# Interface chemistry of an antibody Fv against a DUF3253 protein

Target, a DUF3253 domain-containing protein from Alphaproteobacteria: MNVRRVILDLLARRPAGGTLCPSEVARVLADQSGAPSEWRAQMTPVHQAIDQMAADGEVGLSWKGRDLAVRSGPYRIRSPR

Starting Fv: VH: EVQLVESGGGLVQPGRSLRLSCTASGFTFSSHFMSWVRQAPGKGLEWVAEILQVRKSPHTEYAESVKGRFTISRDDSKSIVYLQMNSLRTEDTALYYCTRLSPLYRAGRNGFWYGMDVWGKGTTVTVSS VL: DIQMTQSPSSVSASVGDRVTITCRASQSIYKNLNWYQQKPGKAPKLLIYAASSLHSGVPSRFSGSGSGTDFTLTISSLQPEDFASYFCQQLYSNPYTFGGGTKVEME

Predicted complex (target, then binder):
Amino acid sequence: MNVRRVILDLLARRPAGGTLCPSEVARVLADQSGAPSEWRAQMTPVHQAIDQMAADGEVGLSWKGRDLAVRSGPYRIRSPR
Amino acid sequence: EVQLVESGGGLVQPGRSLRLSCTASGFTFSSHFMSWVRQAPGKGLEWVAEILQVRKSPHTEYAESVKGRFTISRDDSKSIVYLQMNSLRTEDTALYYCTRLSPLYRAGRNGFWYGMDVWGKGTTVTVSS
Amino acid sequence: DIQMTQSPSSVSASVGDRVTITCRASQSIYKNLNWYQQKPGKAPKLLIYAASSLHSGVPSRFSGSGSGTDFTLTISSLQPEDFASYFCQQLYSNPYTFGGGTKVEME
């Protein structure tokens, strides 16, 4: 599965300034794998992909309207600034 | 009508460069991922490159056989995808297709799957001494 | 790289025949497999996505099945316009490899 492609596609479909919950990504991946009820198992791969993409500047992270430099708790995924 | 039209193919010597263009029409180009697929004479299909665009931050991926030599890019204002091909080799001889990569949905599911749902007619690149 | 092994490489068939084409992935790709039809001198056309879902406008005589590593495209009653080459493609991970193709030709 290409977690990064799913993240980028979901972001591209959002209105300007829109954000994603990481569980939205996990649910898409679980459905693509044929195990939609097991979406929580996709959360670790999603977090790992986000850490790499954020480090590479491909996405930004936020929580309650504030930008995060690194992931260390709850977060939302946004387009880079 | 959704269309992709490739151009820029030709006959070139090894080590030379070519730039292919693909003009898109009939859909919202800026919201779609694009790719190039090639087919050597009498052979099967080979994925070459893709470009993903999120706002103004593109991401590109390449087949190992072309990495470092080919560059995919796009101009959303003109609805054009480019493939810059440098240091061409005889094994790059092929018909090059521009393709649209689309998310496809199934009823009652949250997920989507990808498909190359639109193809151009291709442009021929021949690399020969 | 995920290798896609497609068989047979060619099949001779008559109008009305049932034709079965198989595609095997070197590792599990779940349902991330597409089928394309390519007629001579033409670009490929998407037939089936997600292993079994028919793309818009594709006749119901085409069907796909499988998950994991083993996949099948079936044409239930071959029509004259179905003489073509068929390719599977995995879209699970880069590079998005195609099978070697199956040519369906008139007997």

The modelled site comprises two helical stretches of the target, R4 to R13 and V28 to S33, and the loop residues M1, N2, A16, G17, E58, S79 and P80. Numbering is sequential along each chain and follows no antibody scheme. All structures and effects here are computed, and none is measured. Each variant is built on, and compared with, the best design so far, called the incumbent.

## Heavy-chain CDR-H3 and CDR-H2

The first change is heavy-chain P103R, in CDR-H3. The starting Fv cannot be placed reliably on the target, so the proline's contacts are unknown. Under P103R, interaction is predicted to be strongly favoured, and this variant becomes the incumbent. The arginine forms a salt bridge with target D9 and lies against target R13 despite their like charges. Both the charge pairing and release from proline's backbone constraint may contribute.

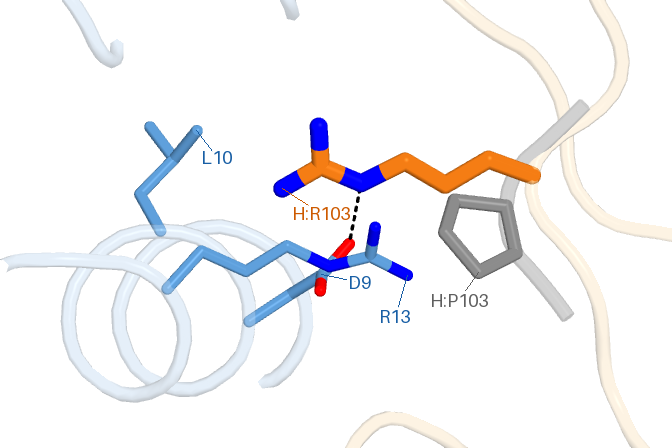
Heavy-chain P103R with target D9, L10 and R13, showing the old side chain in gray, the new in orange and target residues in blue. The close-ups each come from a single predicted structure, whose polar contacts are dashed; some don't hold up in repeat predictions, and the text doesn't count them.

Heavy-chain L52N replaces a CDR-H2 leucine that rests on target L8 and A12. All told, the variant is predicted to bind far more weakly, and the incumbent stands. No reliable pose remains, plausibly because a polar amide is a poor cover for this nonpolar patch.

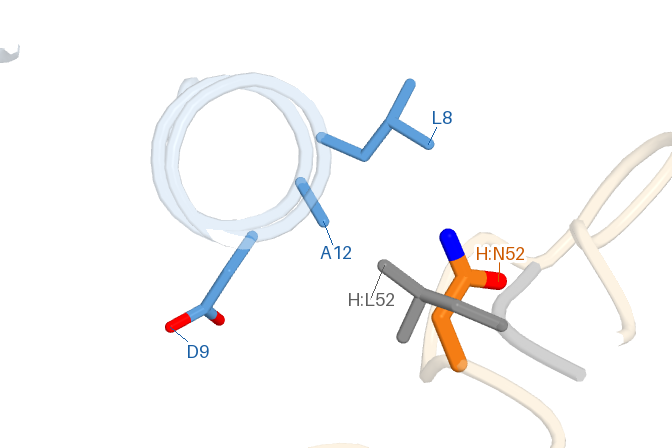
Heavy-chain L52N with target L8, D9 and A12.

Heavy-chain S57T/W113F alters a CDR-H2 serine with no persistent contact and a CDR-H3 tryptophan lying against target D31 and Q32. The double substitution enhances predicted affinity, and both changes are carried forward. The threonine makes no lasting contact either, and the phenylalanine retains only Q32. Heavy-chain G111 loses its backbone hydrogen bond to target D31, and light-chain Y96 leaves target N2. These losses do not explain the gain, which cannot be assigned to either change alone.

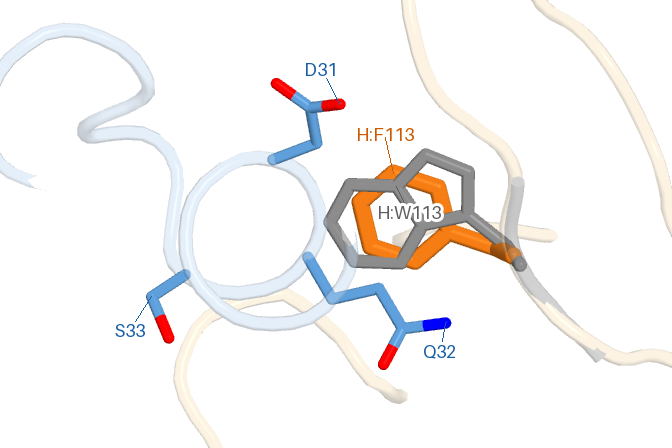
Heavy-chain W113F with target D31, Q32 and S33.

## Aromatic residues and their neighbours

Heavy-chain F33W enlarges a CDR-H1 ring that contacts target R5 and D9. It seems from the prediction that this variant binds about as strongly as the incumbent, which is retained. The tryptophan additionally reaches target L8, while target R5 trades its salt bridge with heavy-chain E50 for a hydrogen bond to the light-chain L91 backbone. Gains and losses may cancel.

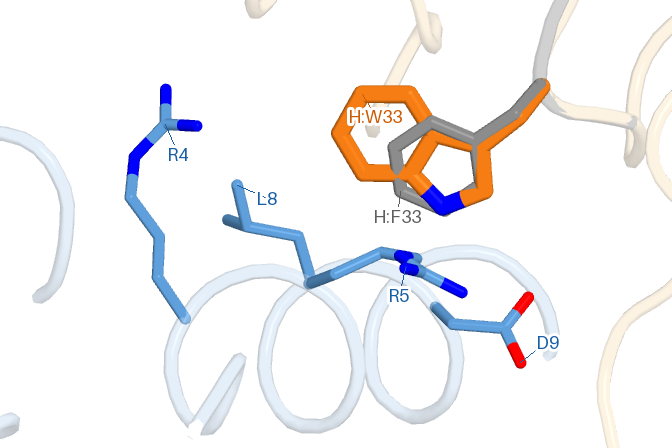
Heavy-chain F33W with target R4, R5, L8 and D9.

Heavy-chain F113K puts a charge in place of the ring beside target Q32. For F113K, computed binding is much lower, and the change is dropped. The lysine still contacts Q32 and adds both a salt bridge to target D31 and a hydrogen bond to its backbone. These probably fail to repay the loss of a rigid ring and the cost of desolvating a flexible, charged side chain.

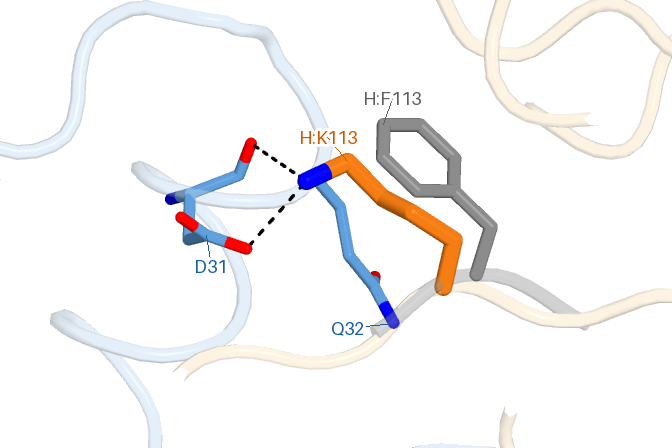
Heavy-chain F113K with target D31 and Q32.

In heavy-chain V54N/light-chain Y92W, the original CDR-H2 valine covers target L8, L11 and A12, while the CDR-L3 tyrosine contacts target M1 and pairs backbone to backbone with target N2. Under this variant, interaction is expected to be strongly disfavoured, and neither change is kept. The tryptophan preserves the tyrosine's contacts and adds packing against target N2 and Q32, but the asparagine only grazes L8. Heavy-chain L52 loses target A12, and heavy-chain K56 gains target R81. Lost nonpolar packing is a likely cause, although the two changes are not separated here.

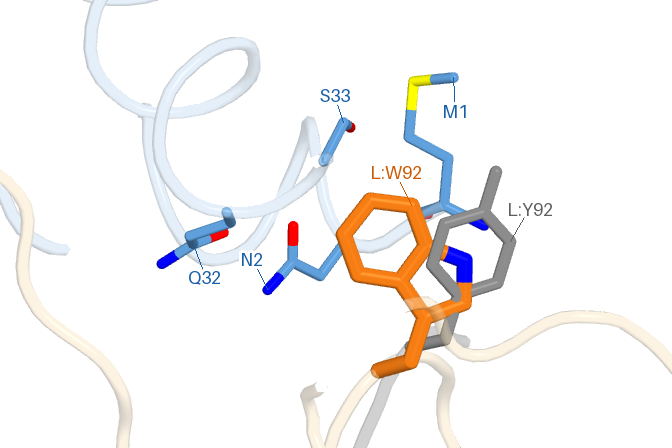
Light-chain Y92W with target M1, N2, Q32 and S33.

Heavy-chain Y114N shortens a CDR-H3 residue that lies across target R5 and D9 and hydrogen-bonds to D9. All told, the variant binds more weakly in the model and is set aside. Asparagine keeps a hydrogen bond to D9 without the packing, which suggests that the ring itself matters. Contacts shift elsewhere too, and a new salt bridge from heavy-chain R106 to target D31 apparently does not compensate.

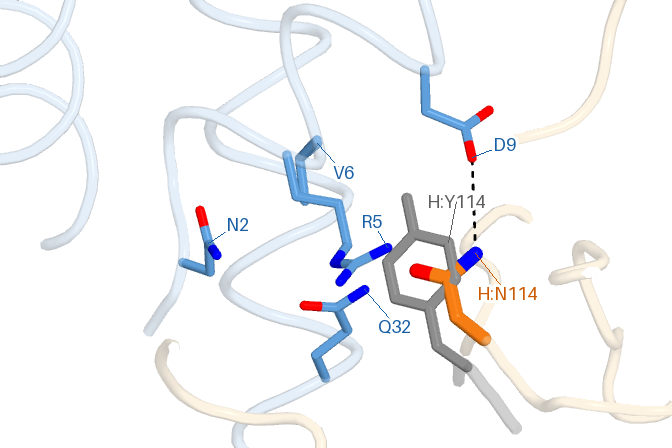
Heavy-chain Y114N with target N2, R5, V6, D9 and Q32.

## Heavy-chain loops along the target helices

Heavy-chain R55A/F112Q replaces a CDR-H2 arginine that hydrogen-bonds to the backbone of target R14 and P15, and a CDR-H3 phenylalanine that sits on target V28 and bonds through its backbone to target Q32. The paired substitution greatly reduces predicted affinity and is not kept. Glutamine preserves both of the phenylalanine's contacts, whereas alanine merely brushes target S79. Heavy-chain S31 also loses its backbone bond to target R13. The missing hydrogen bonds, a more polar partner for V28, or both may be responsible.

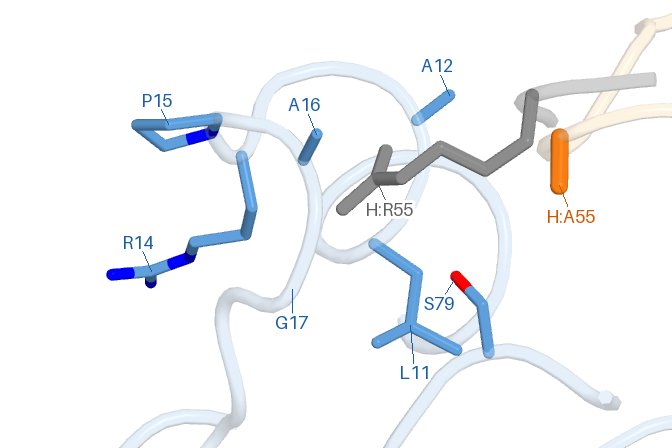
Heavy-chain R55A with target residues including R14, P15, A16 and S79.

Heavy-chain F33E exchanges the ring over target R5 and D9 for an acid. The modelled variant seems to bind less strongly than the incumbent, which stays. Glutamate forms a salt bridge with R5 but gives up the packing, and its charge may sit poorly near D9. Together with F33W, this suggests a preference for an aromatic face.

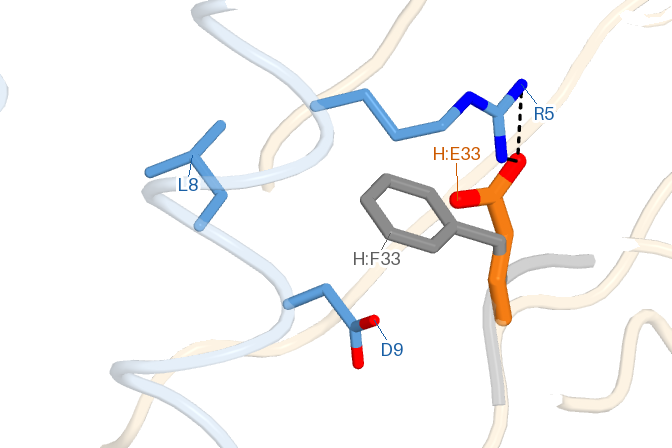
Heavy-chain F33E with target R5, L8 and D9.

Heavy-chain L52Y/Q53L changes the leucine on target L8 and A12 and the adjacent glutamine, which scarcely reaches A12. For this pair, predicted binding is about steady, and the incumbent remains. Tyrosine keeps both contacts and adds target D9, while the new leucine stays marginal. Heavy-chain R55 gains a hydrogen bond to target S79, and heavy-chain S31 loses its bond to target R13. Position 52 appears to accept a larger residue that still offers nonpolar surface.

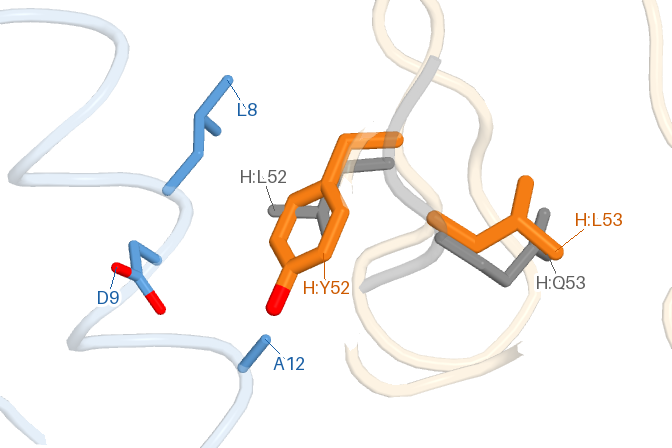
Heavy-chain L52Y/Q53L with target L8, D9 and A12.

Heavy-chain G111H adds a side chain where CDR-H3 only skims target D31. Under G111H, interaction is predicted to be disfavoured, so glycine is kept. The histidine rests against D31, an added contact that does not explain the decline. The loop may need glycine's conformational freedom.

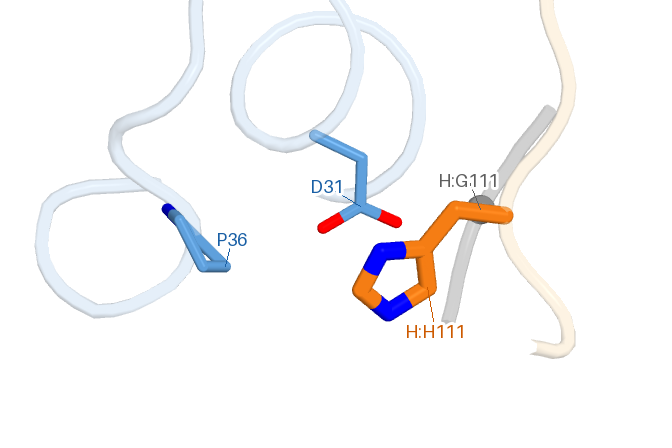
Heavy-chain G111H with target D31 and P36.

Heavy-chain V54G removes the side chain covering target L8, L11 and A12. All told, the variant is expected to bind far more weakly, and it is discarded. Glycine makes no stable contact, and its heavy-chain neighbours rearrange: L52 trades target A12 for R5, H59 trades target E58 for R4, and R55 loses its bond to target P15. The valine probably helps seat the whole of CDR-H2.

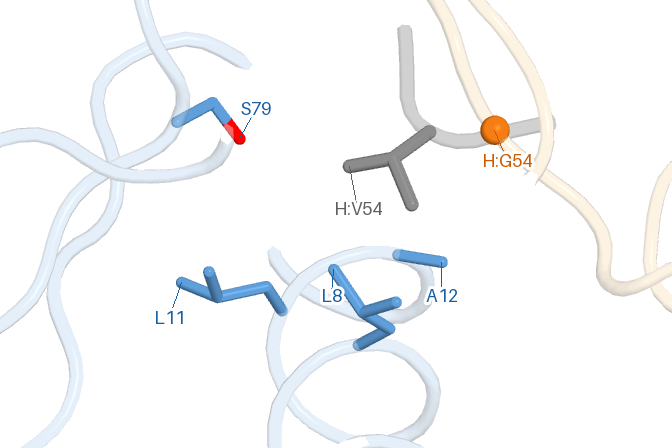
Heavy-chain V54G with target L8, L11, A12 and S79.

## Around the target's N-terminus

Light-chain Y92G removes the ring against target M1, at a position whose backbone bonds to target N2. The substitution is roughly neutral for predicted affinity and is not adopted. Glycine makes backbone-to-backbone hydrogen bonds with both residues, and light-chain Y30 gains contact with target Q32 and G34. Position 92 seems to act largely through its backbone.

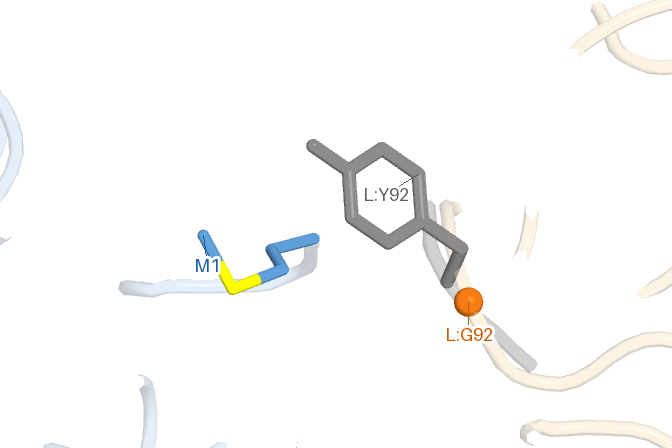
Light-chain Y92G with target M1.

Light-chain Y96P replaces a CDR-L3 tyrosine that lies against target R5 and hydrogen-bonds to it. In the prediction, this variant seems to bind more strongly than the incumbent, and takes its place. Proline hardly reaches R5, but light-chain N94 now hydrogen-bonds to target N2 and R5, while heavy-chain R55 loses its bond to target R14. Proline may hold the loop in a shape that presents N94.

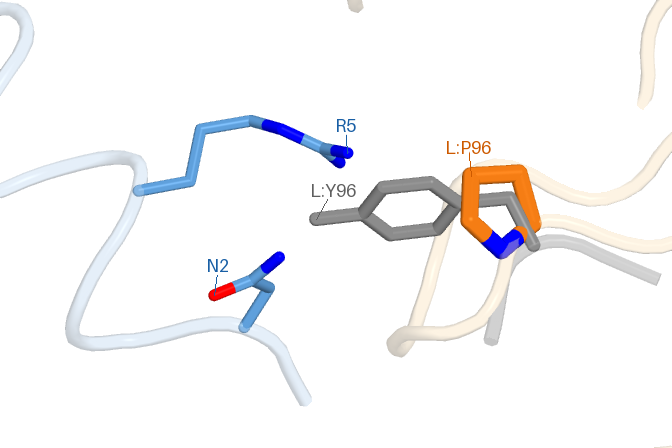
Light-chain Y96P with target N2 and R5.

Heavy-chain E50T/V54W alters the CDR-H2 glutamate salt-bridged to target R5 and the valine on target L8, L11 and A12. For E50T/V54W, modelled binding is lower, and the incumbent holds. Neither new residue keeps a consistent contact. Heavy-chain H59 and L101 lose packing against target E58 and R5 respectively, although light-chain L91 and S93 gain hydrogen bonds. The lost salt bridge, an oversized tryptophan, or both could account for the result.

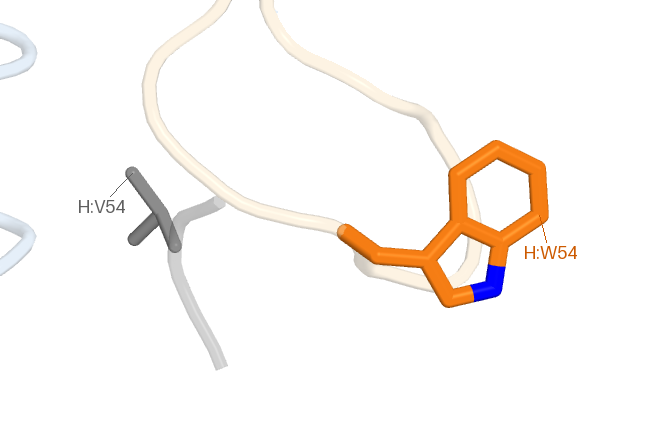
Heavy-chain V54W, with the old binder laid onto the new pose and no target residue near enough to draw.

## The assembled interface

The best design carries heavy-chain S57T/P103R/W113F and light-chain Y96P. It has a confidently modelled interface and is predicted to bind far better than the start.

Its sequence: VH: EVQLVESGGGLVQPGRSLRLSCTASGFTFSSHFMSWVRQAPGKGLEWVAEILQVRKTPHTEYAESVKGRFTISRDDSKSIVYLQMNSLRTEDTALYYCTRLSRLYRAGRNGFFYGMDVWGKGTTVTVSS VL: DIQMTQSPSSVSASVGDRVTITCRASQSIYKNLNWYQQKPGKAPKLLIYAASSLHSGVPSRFSGSGSGTDFTLTISSLQPEDFASYFCQQLYSNPPTFGGGTKVEME

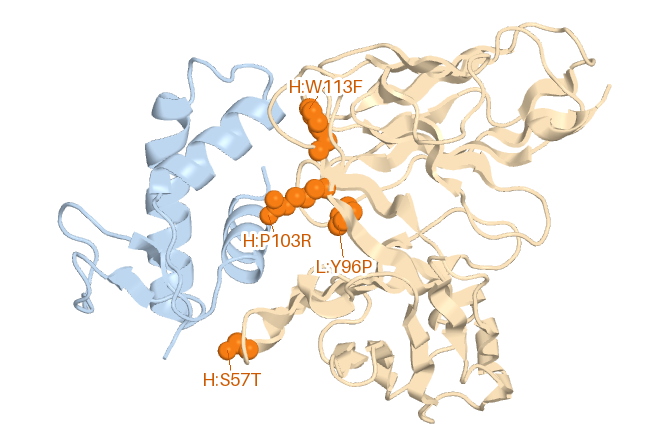
The whole final complex, with the target pale blue, the binder pale orange and side chains that differ from the start as orange spheres.

The predictions favour nonpolar cover for target L8, L11 and A12: a compact valine at heavy-chain position 54, and leucine or possibly tyrosine at 52. For target R5 and D9, they favour opposite charges at heavy-chain E50 and R103, flanked by aromatic rings at heavy-chain 33 and 114. Heavy-chain F112 and F113 meet target V28 and Q32, with glycine preferred at the preceding position. Heavy-chain E50, R55 and F112 appear worth keeping, though none is changed alone. In the light chain, the predictions favour proline at 96, with N94 and the backbone of 92 supplying hydrogen bonds near the target's N-terminus.

They disfavour small polar residues or glycine over the nonpolar patch, and trading the rings at heavy-chain 33, 113 or 114 for charged or small polar side chains, even when a new salt bridge results.